# Editing a minibinder against a DUF3846 protein

The starting design is an 80-residue minibinder with no reliably predicted position on its target, a DUF3846 domain-containing protein from Eubacteriales. All structures and binding effects here come from computation, not laboratory measurement.

Target sequence, possibly a single domain: MKKETTIKVLMVEPGEHPKEVTLDNNLDALQKAVSIGCEDQGLIEIIGLEDGICLLCNEEGKLLQLEGNRRVGDDIITGVFYILGEDGDGELTSLPQEAMDRYKERFGEPKRYTQSEIDKAMVMRFFYG

Starting binder: QPPFPLTEKFLKFLYKQYKRIKDPNLSEKTRKKLLKQMEFLFKPNVEYLKKKLEKGEISEKEYVAFLVMKEVVEVVEKNQ

Predicted complex (target, then binder):
Amino acid sequence: MKKETTIKVLMVEPGEHPKEVTLDNNLDALQKAVSIGCEDQGLIEIIGLEDGICLLCNEEGKLLQLEGNRRVGDDIITGVFYILGEDGDGELTSLPQEAMDRYKERFGEPKRYTQSEIDKAMVMRFFYG
Amino acid sequence: QPPFPLTEKFLKFLYKQYKRIKDPNLSEKTRKKLLKQMEFLFKPNVEYLKKKLEKGEISEKEYVAFLVMKEVVEVVEKNQ
């Protein structure tokens, strides 16, 4: 399948309402996108959400003590994250508009998390997950 | 405090982060931040596994993980 060179995705920042943005679809750009406010480019993490849809975030977000953003399943994602598409070959793609609208609704209400809540999620994810 | 289990997911994380803090291109500020958080996570397991080692009850997988975690804890303690 032909790789999209730019992708339209949903950007979710801590304390902010989600917004649609365009990212260059290469590793360096994706690493920069999850490293806003960081001294170094972080490592990316991709988490499957549902068929053809995934979440991109900073793999080191909790270790870097980035701000808590949203709960996703049993995890709390720290720092900025993006909702985007994924094809059957594992290539990242633009988020279809119907999914864009659904996830805007799902993540529309910013939440705040205590450091204690984030620490618990980190322990559960790294040690028990 | 009970030690956290050494799951395959945790061991994968441990070795990846150990490599990360050794990266010469990583800023010292970021390296120190990662090290401090890793030491917090590892210290209970280091204490627990040290006791298992003294009793001769440590598995090979536990021992390798213990050495990596112990190095991180010692690096943080030495720099205080």

Each candidate edits the working design, the best binder so far, and is compared with it.

## Gln37Gly

What happens when Gln37Gly removes a side chain from the binder's second helix? Predicted binding is far better, and the edit is kept. The binder now settles into place, with Gly37 just grazing target Leu63 and Gln65. Glycine offers almost no contact itself, so it probably makes room for the helix to approach.

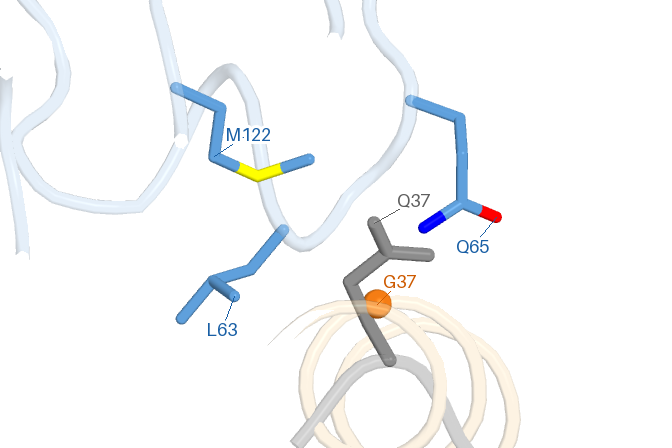
Gln37Gly near target Leu63, Gln65 and Met122, with the old side chain gray, the new one orange and target residues blue. These views use one predicted model apiece and draw its polar contacts as dashes; some don't hold up in repeat predictions, and the text doesn't count them.

## Phe4Lys, Leu34Val, Leu41Thr

How do Phe4Lys, Leu34Val and Leu41Thr fare together? The candidate is predicted to bind far worse and has no dependable placement. Previously, the binder's Phe4 lay against target Phe127, its Leu34 against Glu60, Leu63 and Leu64, and its Leu41 against Met122, Phe126 and Phe127. Smaller or more polar replacements plausibly cover these largely oily surfaces poorly.

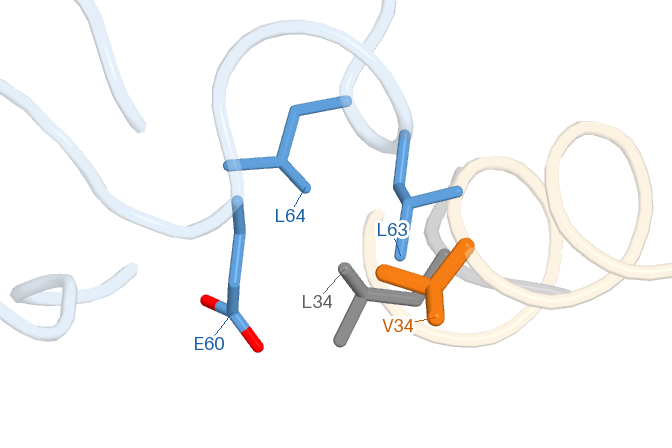
Leu34Val beside target Glu60, Leu63 and Leu64.

## Phe4Ile, Lys9Arg, Leu34Tyr

What about Phe4Ile, Lys9Arg and Leu34Tyr? Modelled binding is far worse. Binder Tyr34 adds a hydrogen bond to target Glu60, and binder Arg9 bonds to the target's Arg125 backbone instead of Gly129's. However, binder Ile4 shifts from target Phe127 to Val123 and Phe126, and binder Met38 loses target Leu63. The disturbed packing may outweigh the new bonds.

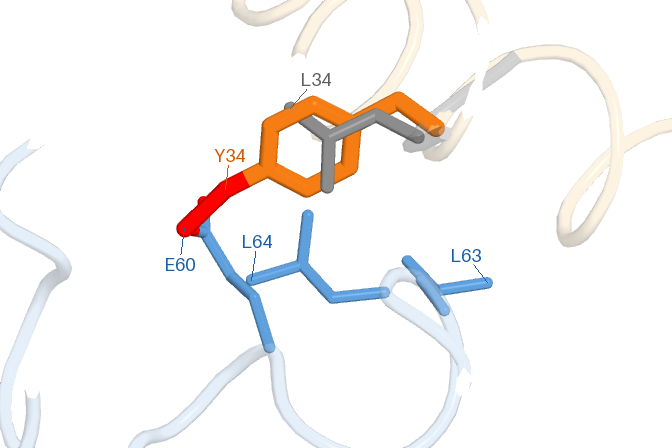
Leu34Tyr with target Glu60, Leu63 and Leu64.

## Leu41Ile

Does Leu41Ile, a swap between isomers, matter? The candidate is predicted to bind worse. Isoleucine keeps target Met122 but loses Phe126 and Phe127. Branching closer to the backbone, it seems less able to reach those rings.

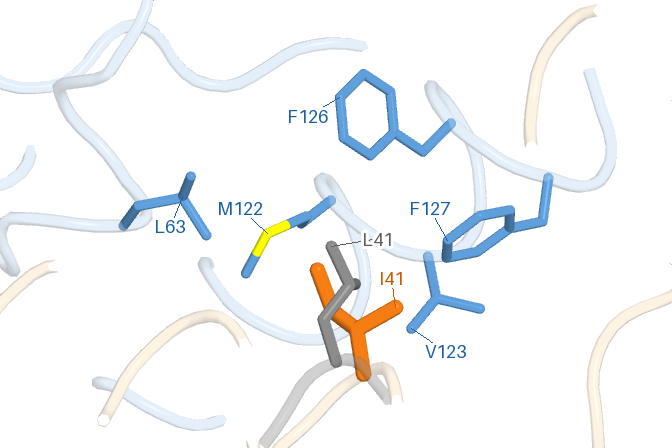
Leu41Ile among target Met122, Val123, Phe126 and Phe127.

## Ser27Asn, Thr30Arg, Lys33Phe

What follows from Ser27Asn, Thr30Arg and Lys33Phe? Expected binding is far worse, and the binder's position becomes uncertain. Its Ser27, in a loop, and Thr30, in the second helix, had both hydrogen-bonded to target Asp40, while its Lys33 rested on target Leu64. Small hydroxyl side chains may suit that aspartate, though no edit is isolated.

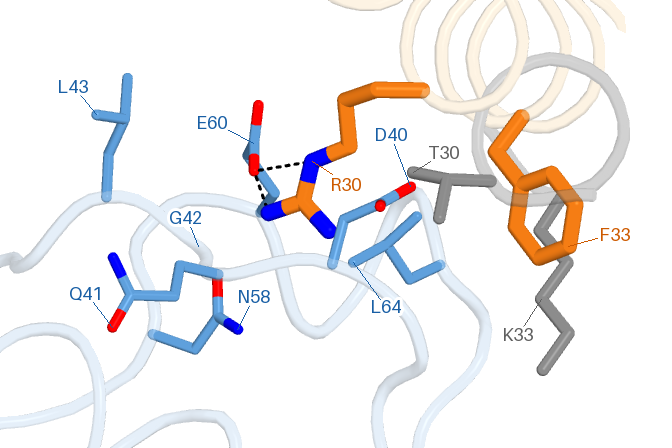
Thr30Arg and Lys33Phe near target Asp40, Glu60 and Leu64.

## Gln17His

How does Gln17His in the first helix compare? It is predicted to bind better and joins the working design. Histidine preserves glutamine's hydrogen bond to target Glu60 and its contact with Leu63, while also lying against Glu60. The ring apparently combines bonding with extra packing. Binder Lys9 also gains a bond to the target's Arg125 backbone.

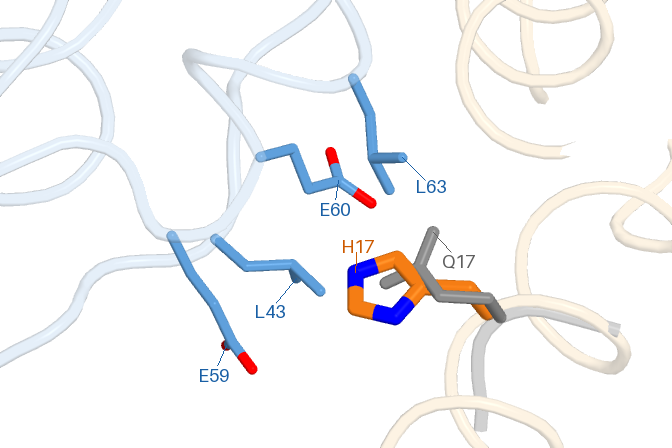
Gln17His beside target Glu59, Glu60 and Leu63.

## Lys78Ala

What does Lys78Ala do in the third helix? Predicted binding is about the same, so lysine stays. Neither side chain makes lasting contact with the target.

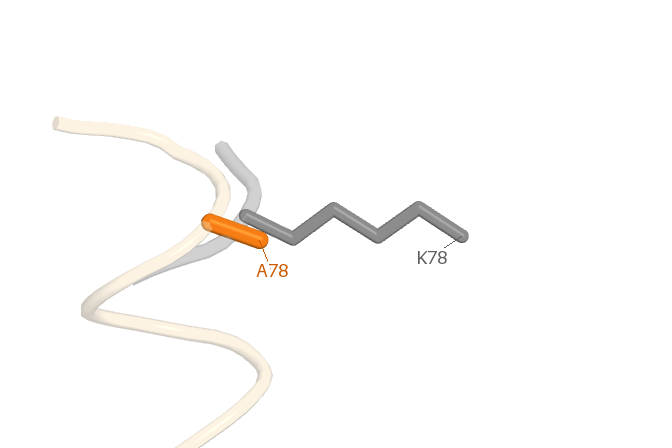
Lys78Ala, with no target residue close enough to draw.

## Leu11Tyr, Phe13Asn, Asn45Glu

Where do Leu11Tyr, Phe13Asn and Asn45Glu lead? The candidate is predicted to bind better, and all three carry forward. Binder Asn13 gives up phenylalanine's contact with target Leu63 but stays against Phe126 and hydrogen-bonds to its backbone. Binder Glu45 newly reaches target Phe127, while position 11 remains off the interface.

The binder's opening loop adjusts too: Phe4 gains target Val123, Pro5 moves from Phe127 to Tyr128, and Thr7 bonds to Phe127's backbone. Binder Lys9 loses its bond to target Arg125.

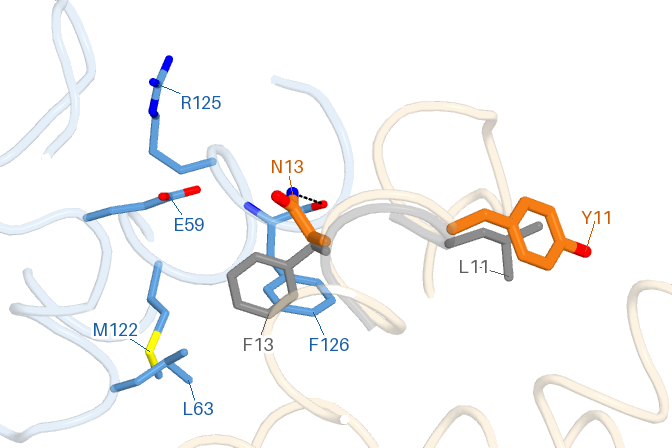
Phe13Asn and Leu11Tyr, shown with target Leu63, Arg125 and Phe126.

## Leu26Met, Leu34His, Phe40Gln

How do Leu26Met, Leu34His and Phe40Gln work out? Computed binding is far worse. Binder Met26 only brushes target Asp40, His34 loses target Leu64, and Gln40 trades packing on target Asp119 and Met122 for a hydrogen bond to Asp119. The binder's His17 and Arg20 also lose bonds to target Glu60 and Gln41, respectively. The added polarity seems a poor exchange for nonpolar contact.

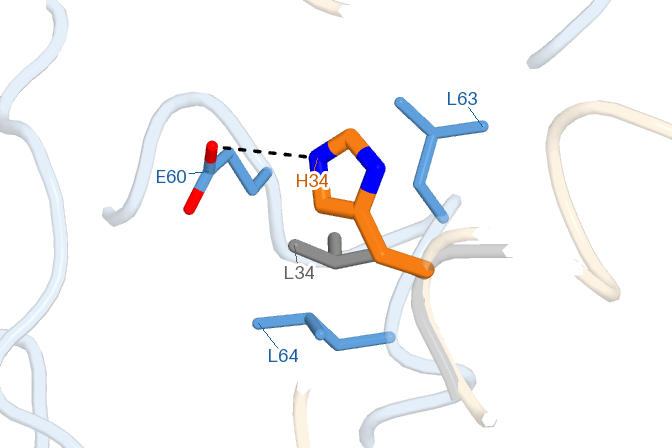
Leu34His next to target Glu60, Leu63 and Leu64.

## Phe10Tyr, Arg20Val, Lys29Arg

What comes of Phe10Tyr, Arg20Val and Lys29Arg? The candidate is predicted to bind far worse. Binder Arg20 had formed a salt bridge with target Glu60, bonded to Gln41's backbone and leaned on Leu43. Short, uncharged valine makes neither bond and hardly reaches the target. That is the likeliest cause, since contacts at positions 10 and 29 are unchanged.

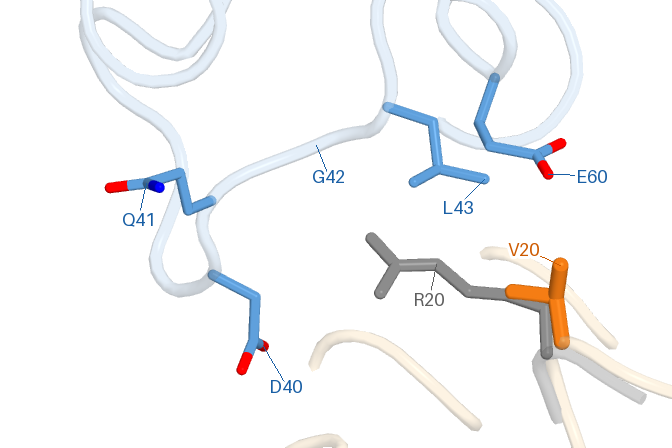
Arg20Val facing target Gln41, Leu43 and Glu60.

## Lys78Ala

Does Lys78Ala act differently in the present working design? Predicted binding again hardly changes, and the edit is set aside. The position still has no stable target partner.

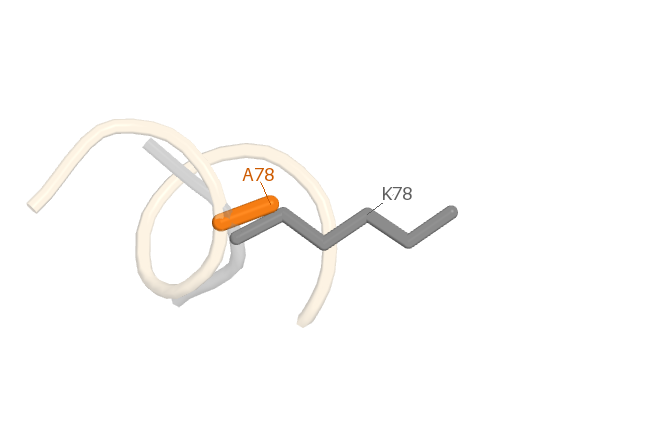
Lys78Ala, without any target residue in drawing range.

## Phe10Tyr, Leu14Phe, Leu41Phe

What is the effect of Phe10Tyr, Leu14Phe and Leu41Phe? Together they are predicted to bind far worse. Binder positions 10 and 14 keep their contacts, Phe41 adds target Leu63, and Phe40 gains target Val123. Yet binder Phe42 and Glu45 lose target Phe126 and Phe127, respectively. The added bulk may crowd out neighbors.

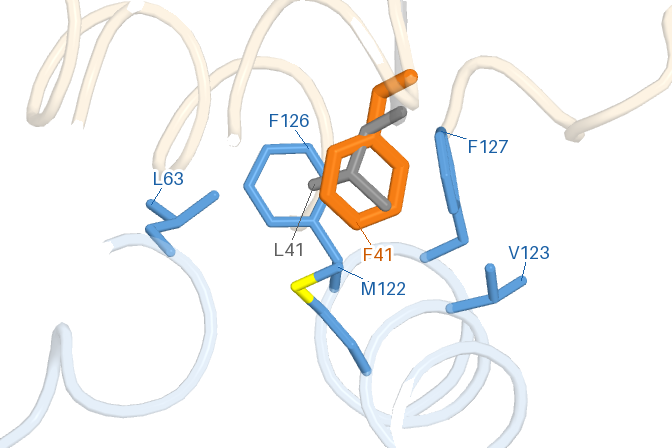
Leu41Phe amid target Leu63, Met122, Phe126 and Phe127.

## Phe4Tyr, Lys19Gly, Tyr48Phe

And Phe4Tyr with Lys19Gly and Tyr48Phe? Predicted binding is better, and all three enter the working design. Binder Tyr4 covers target Val123 and Phe127 as phenylalanine did, while positions 19 and 48 make no persistent contact. Binder Lys9 gains target Tyr128, but the contacts do not clearly explain the improvement.

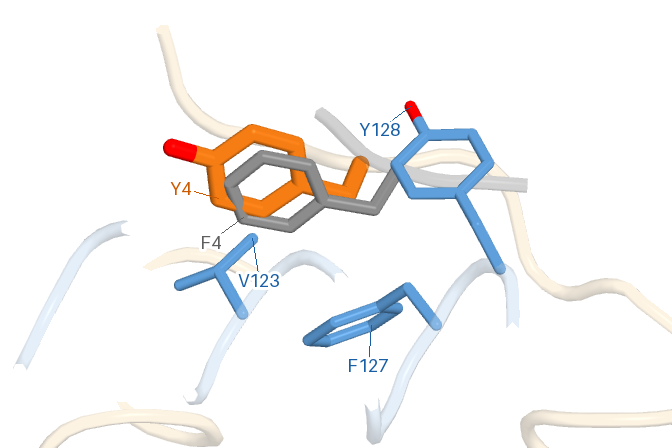
Phe4Tyr beside target Val123, Phe127 and Tyr128.

## Lys29Arg, Leu34Phe, Lys36Met

How does the binder respond to Lys29Arg, Leu34Phe and Lys36Met? It is predicted to bind worse. Its Phe34 retains leucine's partners, but Arg29 loosens against target Glu39, Met36 loses a faint touch on target Gln65, and Lys9 leaves target Tyr128. These small losses may add up.

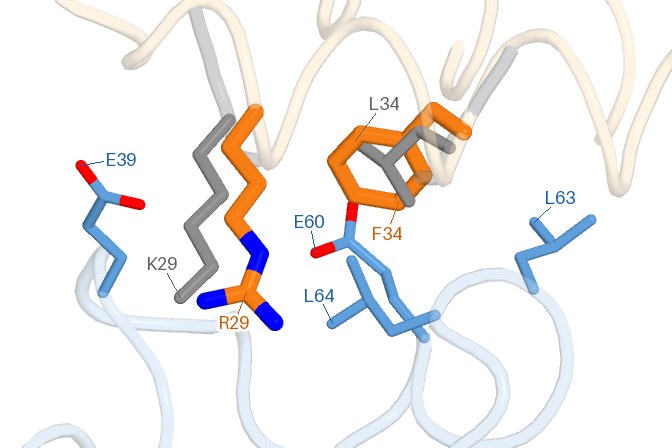
Leu34Phe and Lys29Arg with target Glu39, Glu60, Leu63 and Leu64.

## His17Asn, Ser27Asp, Glu45Lys

What do His17Asn, Ser27Asp and Glu45Lys bring? Modelled binding is far worse, with no settled arrangement. Asparagine may be too short to replace histidine at target Glu60, and aspartate could repel target Glu39 and Asp40, where serine sat. The charge reversal at binder position 45, beside target Phe127, could also contribute.

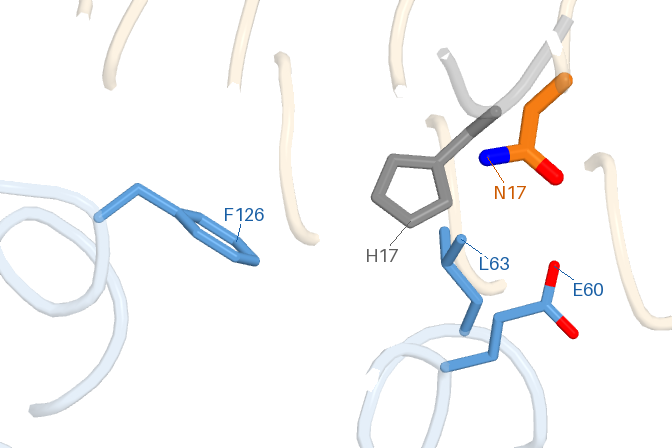
His17Asn near target Glu60, Leu63 and Phe126.

## Asn13Phe

What if Asn13Phe restores the original residue? The candidate is predicted to bind far worse and no longer docks reliably. Binder Asn13 had been hydrogen-bonding to the backbones of target Arg125 and Phe126, which phenylalanine's side chain cannot do. Earlier designs accommodated the ring, but this one appears to depend on the amide.

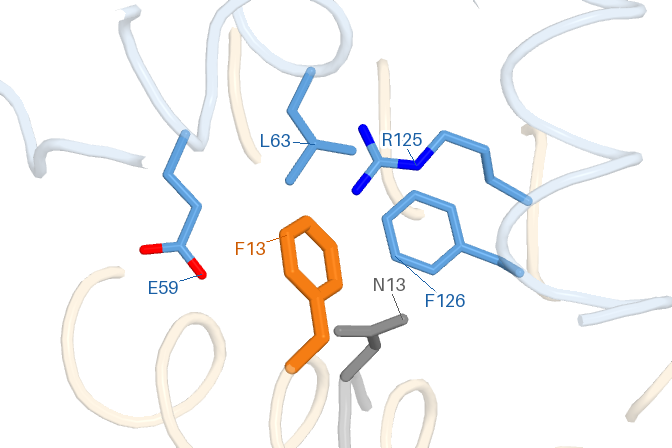
Asn13Phe alongside target Leu63, Arg125 and Phe126.

## Phe10Tyr, Ser27Asp, Leu34Trp

How do Phe10Tyr, Ser27Asp and Leu34Trp combine? Expected binding is far worse, without a trustworthy placement. Tyrosine adds a hydroxyl near target Phe126 and Phe127, aspartate brings negative charge to an acidic target loop, and tryptophan adds bulk by target Leu63 and Leu64. Any of these could be responsible.

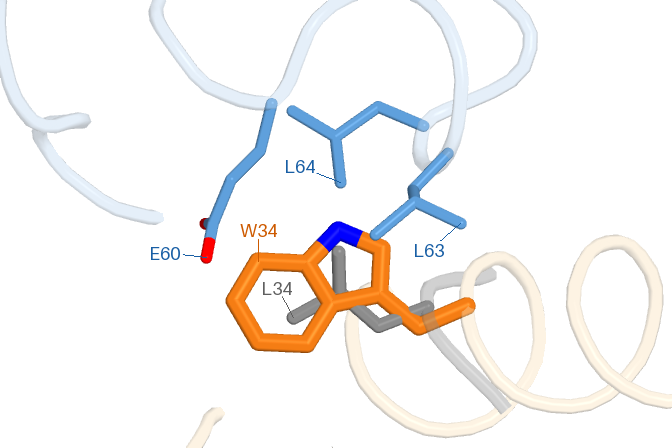
Leu34Trp by target Glu60, Leu63 and Leu64.

## Pro5Gln, Arg20Ser, Leu34Ala

What results from Pro5Gln, Arg20Ser and Leu34Ala? The candidate is predicted to bind far worse, and its position is unresolved. The edits remove the proline resting on target Tyr128, the arginine paired with target Glu60 and the leucine covering target Leu63 and Leu64, plausibly weakening several anchors at once.

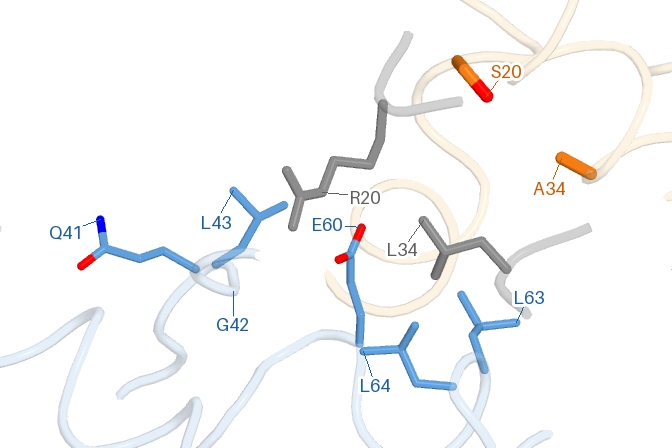
Arg20Ser and Leu34Ala laid onto the earlier design's pose, near target Gln41, Glu60, Leu63 and Leu64.

## The resulting design

The best design carries Phe4Tyr, Leu11Tyr, Phe13Asn, Gln17His, Lys19Gly, Gln37Gly, Asn45Glu and Tyr48Phe. It is predicted to bind far better than the start, with a confidently modelled interface.

Final binder: QPPYPLTEKFYKNLYKHYGRIKDPNLSEKTRKKLLKGMEFLFKPEVEFLKKKLEKGEISEKEYVAFLVMKEVVEVVEKNQ

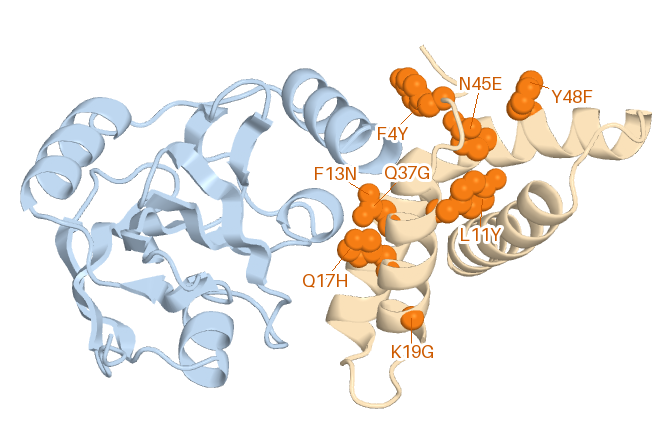
The final complex, with the target pale blue, the binder pale orange and side chains that differ from the start as orange spheres.

## What this target wants

Around the target's Met122, Val123, Phe126 and Phe127, the predictions favor aromatic and nonpolar cover from binder Tyr4, Phe10, Phe40, Leu41 and Phe42, with Asn13 bonding to the target backbone. Near target Leu63, they favor glycine at binder position 37 and leucine at 34, although position 34 was never edited alone.

The target's acidic loops appear to suit positive charges and hydrogen-bond donors: binder Lys16 for Glu59, His17 and Arg20 for Glu60, and Ser27 and Thr30 for Asp40.

Single edits argue against phenylalanine at binder position 13, glutamine at 37 and isoleucine at 41. Less directly, the predictions discourage shortening binder Arg20, placing aspartate at 27, or adding bulk or polarity to the nonpolar anchors at 10, 34 and 41.